# Nanobody variants against a bacterial sulfotransferase family protein

The target is a bacterial sulfotransferase family protein.

Target sequence: MPENDEFITIVSGLPRSGTSMMMQALEAGGIPILTDHIRSADVDNPRGYYEFEAVKKTKEDPSWLQQAPGKAVKMIYRLLYDLPEDRNYHVIFMDRPLEEVIASQKKMLERLGKKGGGIPDEAMIKAFEKELAAFDSWISTKKNFSVLHIEHRKMIEQPLEQCRLIADFLDGRVDPQKMAEVVDPTLHRNVKQ

Starting nanobody, numbered sequentially along the chain: QVQLVESGGGLVQPGGSLRLSCAASGFTISDSGMTWVRQAPGKGPEWIAVIYRSGKTYRTDSTKGRFTISRDNAKNTLYLQMTSLKPEDTALYYCAKSNFTYRGDGDYYRGPGTQVTVSS

Backbone model:
């Protein structure tokens, strides 16, 4: 019996921190997702990006939130500042070492034939650290947010353990076994585990 | 403080039944997801079953439906009903409560466990 269909599940983090993988896992676990499938699957995300464009205009038009309770949506952390306080959010925040995030972004840009902005890695890391610290300070003061941090590496290496934490965080709205099987198919029901 | 104390283990013959108990203090058991885990000698921990705040339950397929998780909110106690016990069920059984943090991968409160030994 769902106690509360009032909260909205948000998968957040920096770009390239594993948010698409988490969205895919949540969908497999049985929670409905908000996506418009605008960005096609590619080598960096073979099963798609799980983007929903309306979130980018939340400050001007938050009407998409009316369909969001009980569902999951991907939003980069900067967009969370725009969310109204009259709704409850459960945020799954993907953590990844900033060096890995920057490296993944550079590989994506190279594949797309694009150049980066020319900023040294150390300066980018410092900027992200400052932004993330400000974000953490801000969200810790908000009573309508609950946050669970999931390390990208741990999700890859110990997916069932991490998915059980997520299922508890979401009050049993997802099946953690089905989530974990997306990340590691050898965990399929007929495999010993 | 949060405290979990398991009981009800012991020596049992194959085919037997046991009901394990997990007495909780320092928190209200119905406000948290609660889990049973077992660890056999020389093996890693194996998740057995969970009951969520909503009362919804999941259990591992590995026990073939022989184990049922439940709780008694008035007694603040979690249970694991075990039936048709087999030698491979021999393990230390403990209950656990998730403890979410704002950073990292969360943590668990768990008890010392109760030993279940299935032997003829």
């Amino acid at each position: 019996m769902p106690e509360n269909d009032e909260f909205i599940t948000i998968v957040s983090g920096l770009p390239r921190s594993g948010t698409s993988m988490m969205m895919q896992a949540l969908e497999a676990g049985g929670i409905p997702i908000l996506t418009d499938h605008i960005r096609s699957a590619d080598v960096d995300n073979p099963r798609g990006y799980y983007e929903f464009e309306a979130v980018k205009k939340t400050k001007e038009d938050p009407s998409w939130l009316q369909q969001a309770p009980g569902k999951a949506v991907k939003m980069i952390y900067r967009l969370l500042y725009d969310l109204p306080e009259d709704r409850n959010y459960h945020v799954i925040f993907m953590d990844r070492p900033l060096e890995e995030v920057i490296a993944s972004q550079k590989k994506m840009l190279e594949r797309l034939g694009k150049k980066g902005g020319g900023i040294p890695d150390e300066a980018m890391i410092k900027a992200f650290e400052k932004e993330l610290a400000a974000f953490d300070s801000w969200i810790s003061t908000k009573k309508n947010f609950s946050v669970l941090h999931i390390e990208h590496r741990k999700m890859i290496e110990q997916p069932l353990e991490q998915c059980r934490l997520i299922a508890d965080f979401l009050d049993g709205r997802v099946d953690p076994q089905k989530m974990a099987e997306v990340v590691d198919p050898t965990l399929h029901r007929n495999v010993k585990q | 403080q949060v405290q979990l104390v398991e009981s009800g283990g012991g020596l049992v013959q194959p085919g037997g039944s046991l009901r394990l108990s997990c007495a909780a203090s320092g928190f209200t058991i119905s406000d948290s997801g609660m889990t049973w885990v077992r660890q056999a000698p020389g093996k890693g921990p194996e998740w057995i079953a969970v009951i969520y705040r909503s009362g919804k339950t999941y259990r591992t397929d590995s026990t073939k439906g022989r184990f049922t998780i439940s709780r008694d909110n008035a007694k603040n106690t979690l249970y694991l009903q075990m039936t048709s016990l087999k030698p491979e069920d021999t393990a230390l059984y403990y209950c656990a409560k998730s403890n979410f943090t704002y950073r990292g991968d969360g943590d668990y409160y768990r008890g010392p466990g109760t030993q279940v030994t299935v032997s003829s």

All structures and binding outcomes here are predictions from a modelled interface, not measurements.

## The binder's three CDR loops

The first mutant combines G33R in CDR1 with S98P in CDR3, and its predicted binding is weaker than that of the starting design. Arginine puts a long, charged side chain where there was none, while proline removes a hydroxyl and restricts the backbone. Neither design can be placed reliably on the target, so contacts cannot explain the result. The starting design remains the current lead.

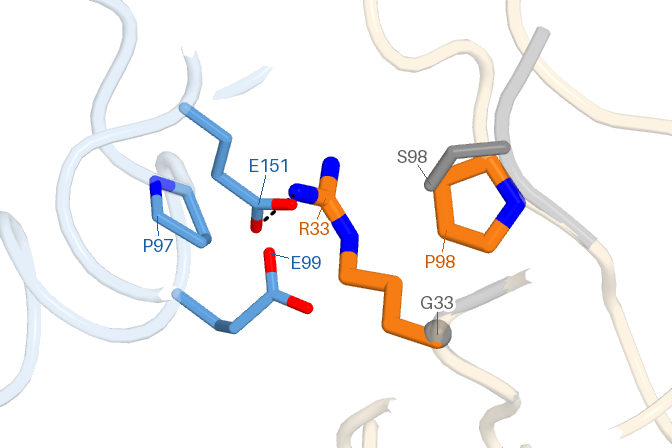
G33R and S98P are shown with target Pro97, Glu99 and Glu151, the old binder overlaid on the new pose, with old side chains gray, new ones orange and target residues blue. Dashes in these pictures mark polar contacts in a single prediction; the text counts only contacts that most of the models share.

Y52V, in CDR2, is expected to hurt. Valine keeps some hydrophobic character but gives up tyrosine's broad ring and its hydroxyl. The loss of aromatic surface may matter, although the binding geometry is too uncertain to identify a lost contact.

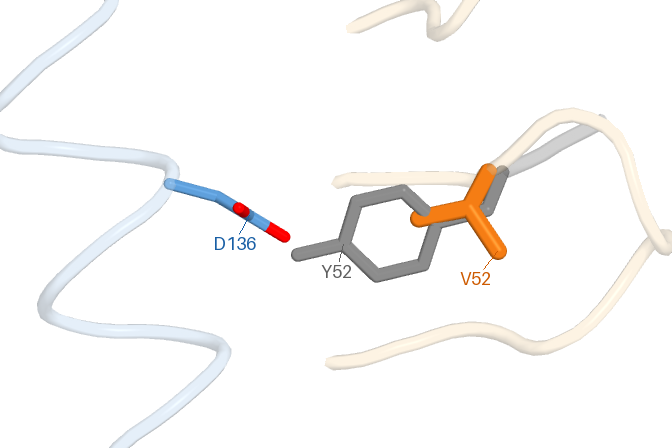
Y52V appears with target Asp136, with the old binder superimposed on the new pose.

Pairing Y52H with the CDR3 mutation Y108D gives a mutant that scores below the current lead. One tyrosine becomes a smaller, more polar ring and the other a short, negatively charged side chain. The pose remains unresolved, and the cost cannot be divided between the two mutations.

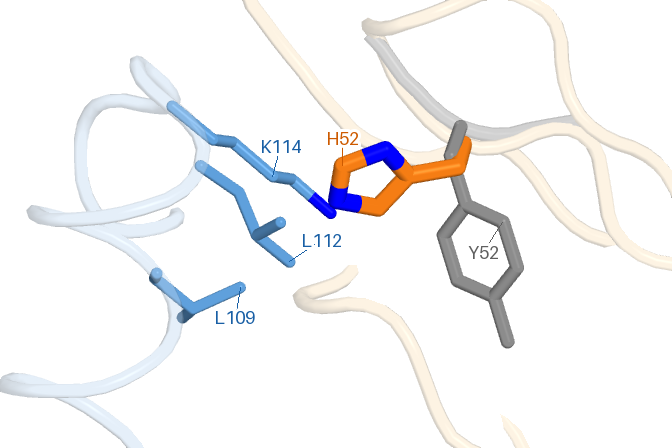
Y52H is drawn with target Leu109, Leu112 and Lys114, the old binder overlaid on the new pose.

R53N, in CDR2, is predicted to be harmful. Asparagine can still form hydrogen bonds, but it lacks the reach and positive charge of arginine. Either property could be useful here, though no dependable pose is available to tell them apart.

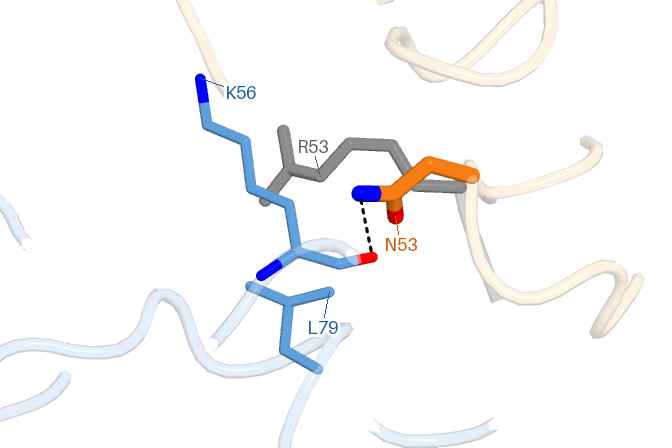
R53N is shown with target Lys56 and Leu79, with the old binder laid over the new pose.

With S98N and F100R together in CDR3, predicted binding is weaker. The first mutation enlarges a small polar residue, and the second exchanges a hydrophobic ring for a flexible, positively charged side chain. Either could be responsible, and the model again settles on no clear binding mode.

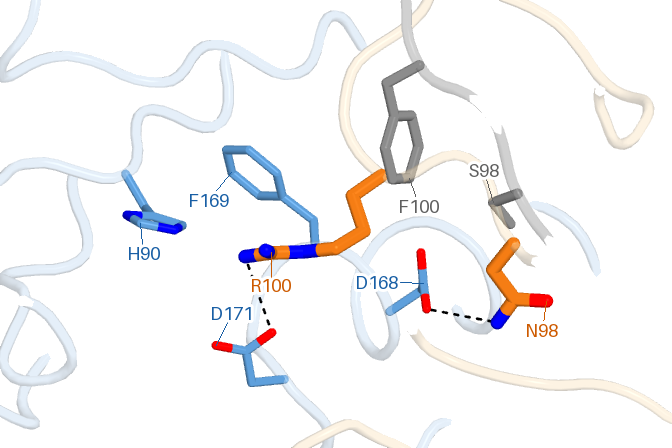
F100R and S98N appear with target His90, Asp168, Phe169 and Asp171, the old binder superimposed on the new pose.

The single mutant Y108V scores below the current lead, which is still the starting design. Its placement is uncertain, but the comparison isolates binder position 108 and suggests that tyrosine's ring, its hydroxyl or both supply something that a small branched side chain cannot.

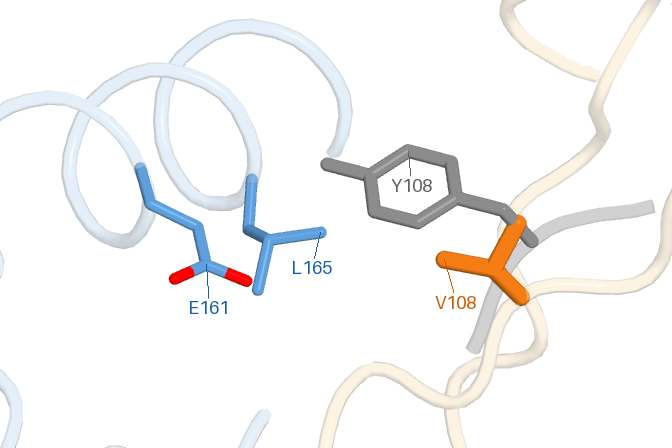
Y108V is shown with target Glu161 and Leu165.

Combining Y58W in CDR2 with D107F in CDR3 is expected to help. The binder now adopts a well-defined pose, yet neither its Trp58 nor its Phe107 keeps a consistent contact with the target, so direct contacts do not explain the gain. The added aromatic bulk or the removal of a negative charge may act indirectly, perhaps through loop shape. Neither mutation can be credited alone, and both are carried forward in the current lead.

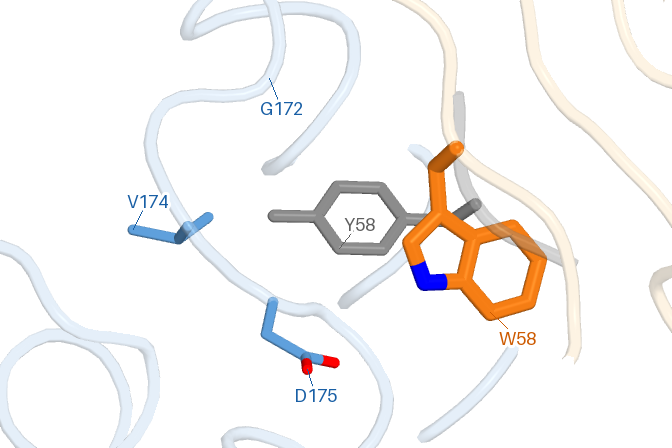
Y58W is drawn with target Gly172, Val174 and Asp175.

## Around target Asp168 and Asp171

Adding R53S and S98N to this lead makes predicted binding much weaker. In the lead, binder Arg53 forms a salt bridge with Asp171 in a target loop, and binder Ser98 donates a hydrogen bond to Asp168 on a target helix. Serine cannot replace arginine's charge, and asparagine changes the size and geometry of the donor at position 98. The mutant has no reliable pose. Disturbing the partners of both aspartates is a plausible cause, though each mutation's share is unknown.

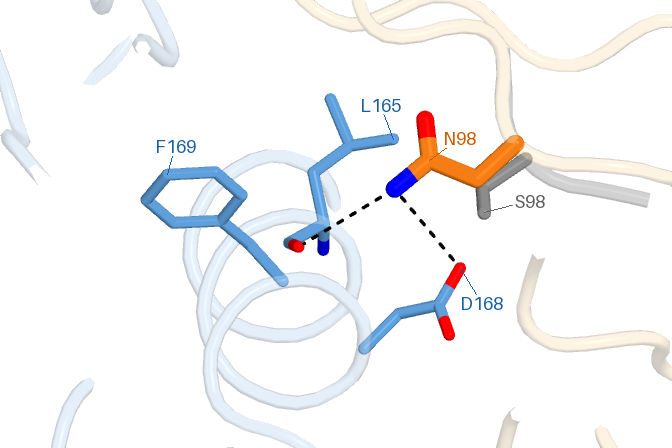
S98N appears with target Leu165, Asp168 and Phe169.

G33Y is predicted to be very harmful. Binder Gly33 only grazes target Asp168, and with tyrosine in its place the binder no longer settles into a defined position. A large ring probably does not fit the space between CDR1 and the target helix.

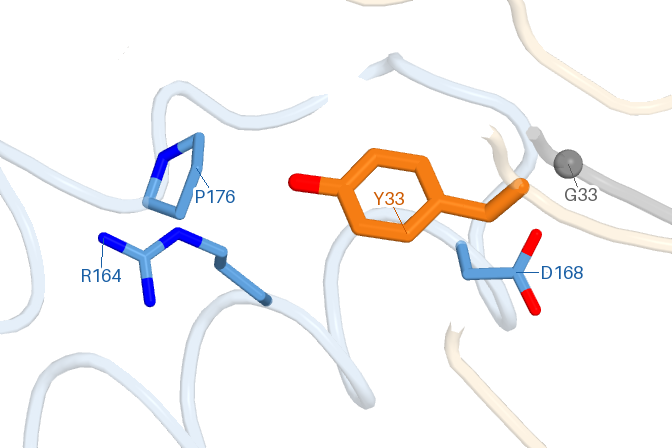
G33Y is shown with target Arg164, Asp168 and Pro176.

The Y52R mutant scores far below the current lead. Binder Tyr52 lies against target Ala167, Asp168, Asp171 and Gly172, where the helix gives way to a loop, whereas the arginine mutant cannot be placed with confidence. A positive charge might seem suited to two nearby aspartates, but this patch appears to prefer tyrosine's broad, flat surface. That reading also fits the earlier valine and histidine mutants.

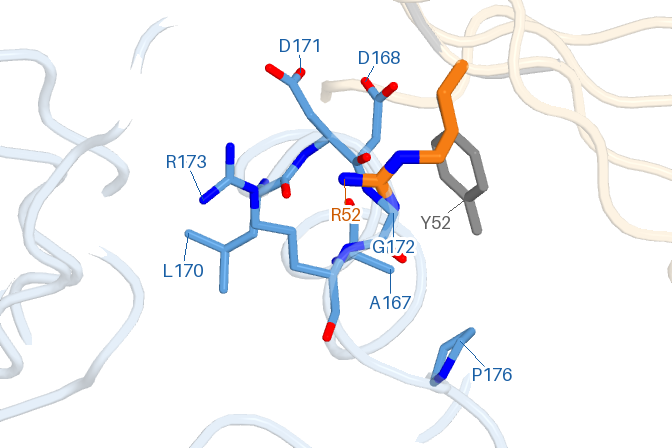
Y52R is overlaid on the earlier design's pose, with target residues including Ala167, Asp168, Asp171 and Gly172.

## The target's His149 strand and Asp168 helix

Together, the CDR3 mutations Y102W and G106R are expected to hurt. In the lead, binder Tyr102 brushes target His149, and binder Gly106 makes marginal contact with target Leu148 and Leu165. Enlarging both leaves the pose uncertain. Crowding, or a charge placed beside two leucines, could account for this, but the pair does not separate those possibilities.

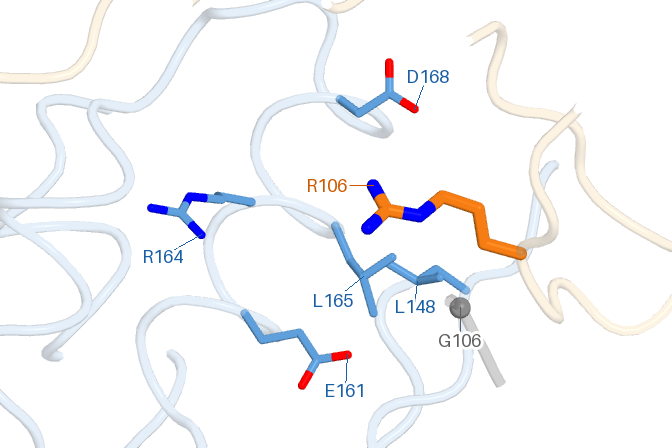
G106R is drawn with target Leu148, Glu161, Arg164, Leu165 and Asp168.

With G33S, predicted binding is much stronger. Serine rests against target Asp168, which glycine scarcely reached, and the binder's pose shifts. Binder Ser98 now also packs against Asp168, binder Tyr108 gains a hydrogen bond to it, and binder Arg103 gains a backbone hydrogen bond to target His149. A salt bridge between binder Asp105 and target Lys154 is lost. A small side chain seems to fill a gap too tight for tyrosine, letting several residues close around the aspartate. G33S joins Y58W and D107F in the current lead.

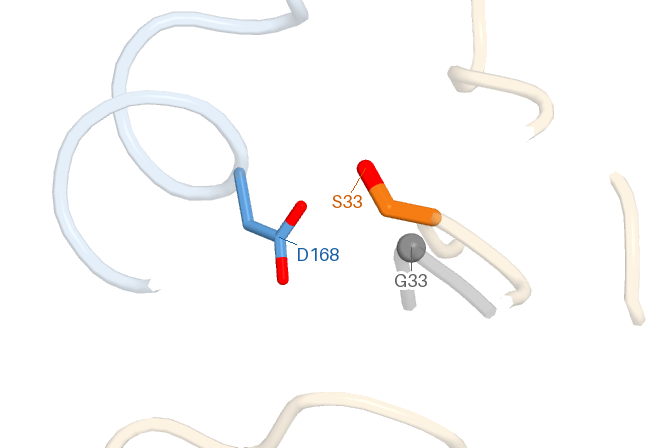
G33S is shown with target Asp168.

G104M, in CDR3, scores far below this new lead. Binder Gly104 forms a hydrogen bond, main chain to main chain, with His149 on a target strand, while methionine makes only glancing contact there. The backbone hydrogen bond from binder Arg103 also disappears, and the return of the salt bridge between binder Asp105 and target Lys154 does not compensate. Glycine probably permits a close approach or a backbone conformation that a large side chain prevents.

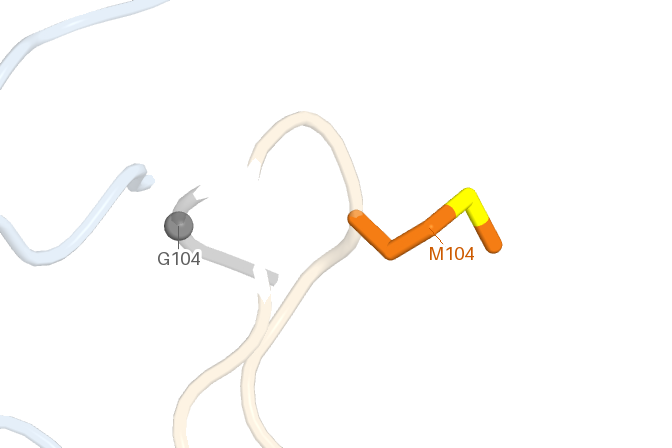
G104M is shown with the old binder laid over the new pose and no target residue near enough to draw.

S98A is predicted to be helpful. Alanine keeps serine's packing against target Asp168 but cannot make its hydrogen bond, and binder Ser33 now donates one to that aspartate instead. The two serines may have been competing for a good approach to the same carboxylate. Binder Arg103 loses its backbone hydrogen bond to target His149 here too, which suggests that this loss alone does not explain the G104M result. S98A is retained in the current lead.

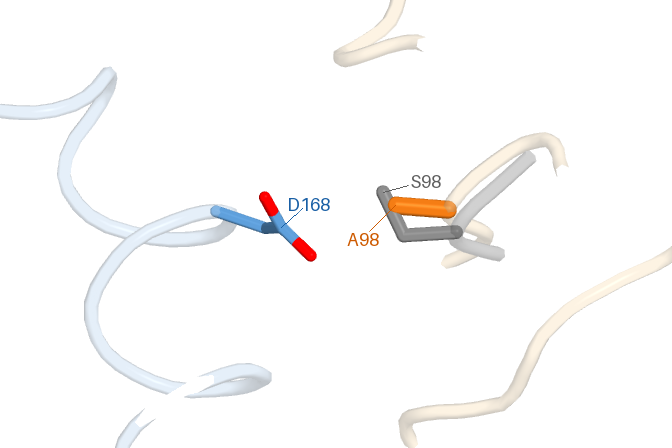
S98A appears with target Asp168.

Predicted binding is weaker with S33T. Threonine still sits against target Asp168, but the hydrogen bond made by binder Ser33 is gone. Both residues carry a hydroxyl, so the extra methyl group probably keeps it from pointing toward the carboxylate. The lead keeps serine.

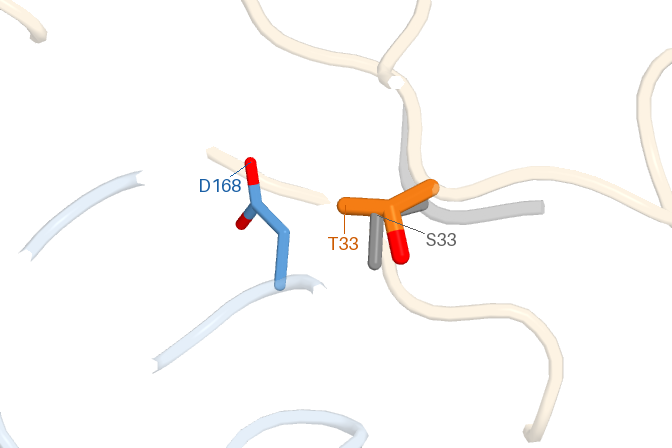
S33T is drawn with target Asp168.

The combination of G104K and Y108D is expected to hurt severely. In the lead, binder Gly104 bonds to the backbone of target His149, while binder Tyr108 lies against target Leu165 and hydrogen-bonds to Asp168. Neither replacement holds a lasting contact with the target. Lysine may obstruct the approach to the strand, and aspartate may be repelled by Asp168, but their effects cannot be separated.

The pose also moves. Binder Ser33 and Ala98 lose their packing against target Asp168, and binder Lys56 loses its hydrogen bond to the backbone of target Gly172. A new backbone hydrogen bond between binder Ser54 and target Asp171, and new packing of binder Trp58 against target Pro176, do not make up the difference.

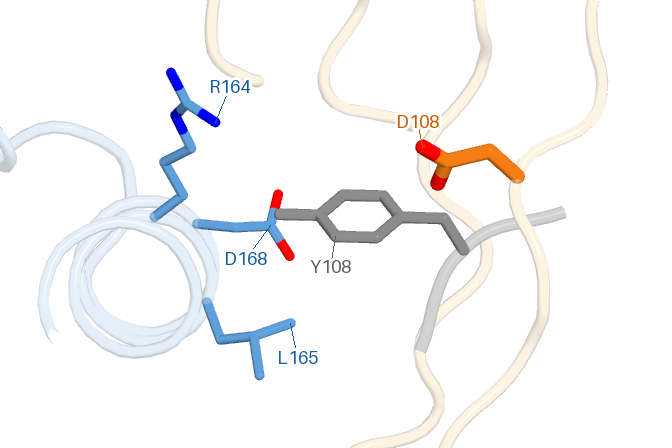
Y108D is shown with target Arg164, Leu165 and Asp168.

R103Y, in CDR3, scores far below the current lead. Arginine and tyrosine both make only slight contact with target His149, so the contacts do not explain the size of the drop. An effect on the loop's shape or charge is possible.

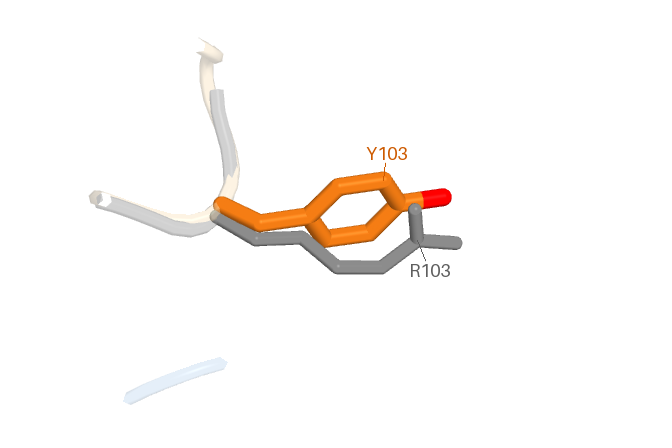
R103Y is shown with no target residue close enough to include.

## The whole interface

The best design in the series carries G33S, Y58W, S98A and D107F. Its predicted binding is much stronger than that of the starting design, and its interface is modelled with confidence.

Final sequence: QVQLVESGGGLVQPGGSLRLSCAASGFTISDSSMTWVRQAPGKGPEWIAVIYRSGKTWRTDSTKGRFTISRDNAKNTLYLQMTSLKPEDTALYYCAKANFTYRGDGFYYRGPGTQVTVSS

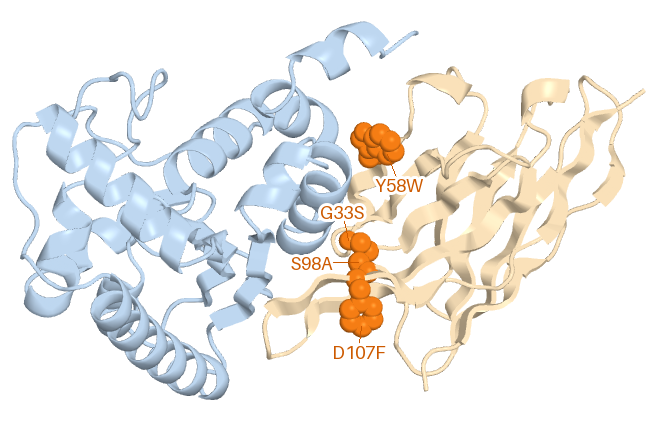
The final complex shows the target in pale blue and the binder in pale orange, with side chains that differ from the start as orange spheres.

The predictions favor a binder that surrounds target Asp168 with small residues and aromatic rings. At binder position 33 they favor serine, which supplies both packing and a hydrogen bond, and alongside it alanine at position 98. Binder Tyr52 covers the junction of helix and loop, and binder Tyr108 combines packing against target Leu165 with another hydrogen bond to Asp168. Binder Phe100 spans target Leu148, Asp168 and Phe169, although no single mutant tests its role.

Around this core, the favored binder offers Arg53 as a positive partner for target Asp171, keeps Gly104 for backbone pairing with target His149, and retains Arg103 for reasons the contacts leave open. Binder Lys56 bonds to the backbone of target Gly172, and framework Trp47 rests against target Arg164, but neither is varied. Binder Trp58 and Phe107 are supported only as a pair.

The predictions argue against bulky or branched residues at binder position 33, large side chains at 104, and giving up the tyrosines at 52 and 108 or the arginines at 53 and 103. Adding positive charge near the target's aspartates is not enough: the modelled site favors a close fit with well-placed hydrogen bond donors.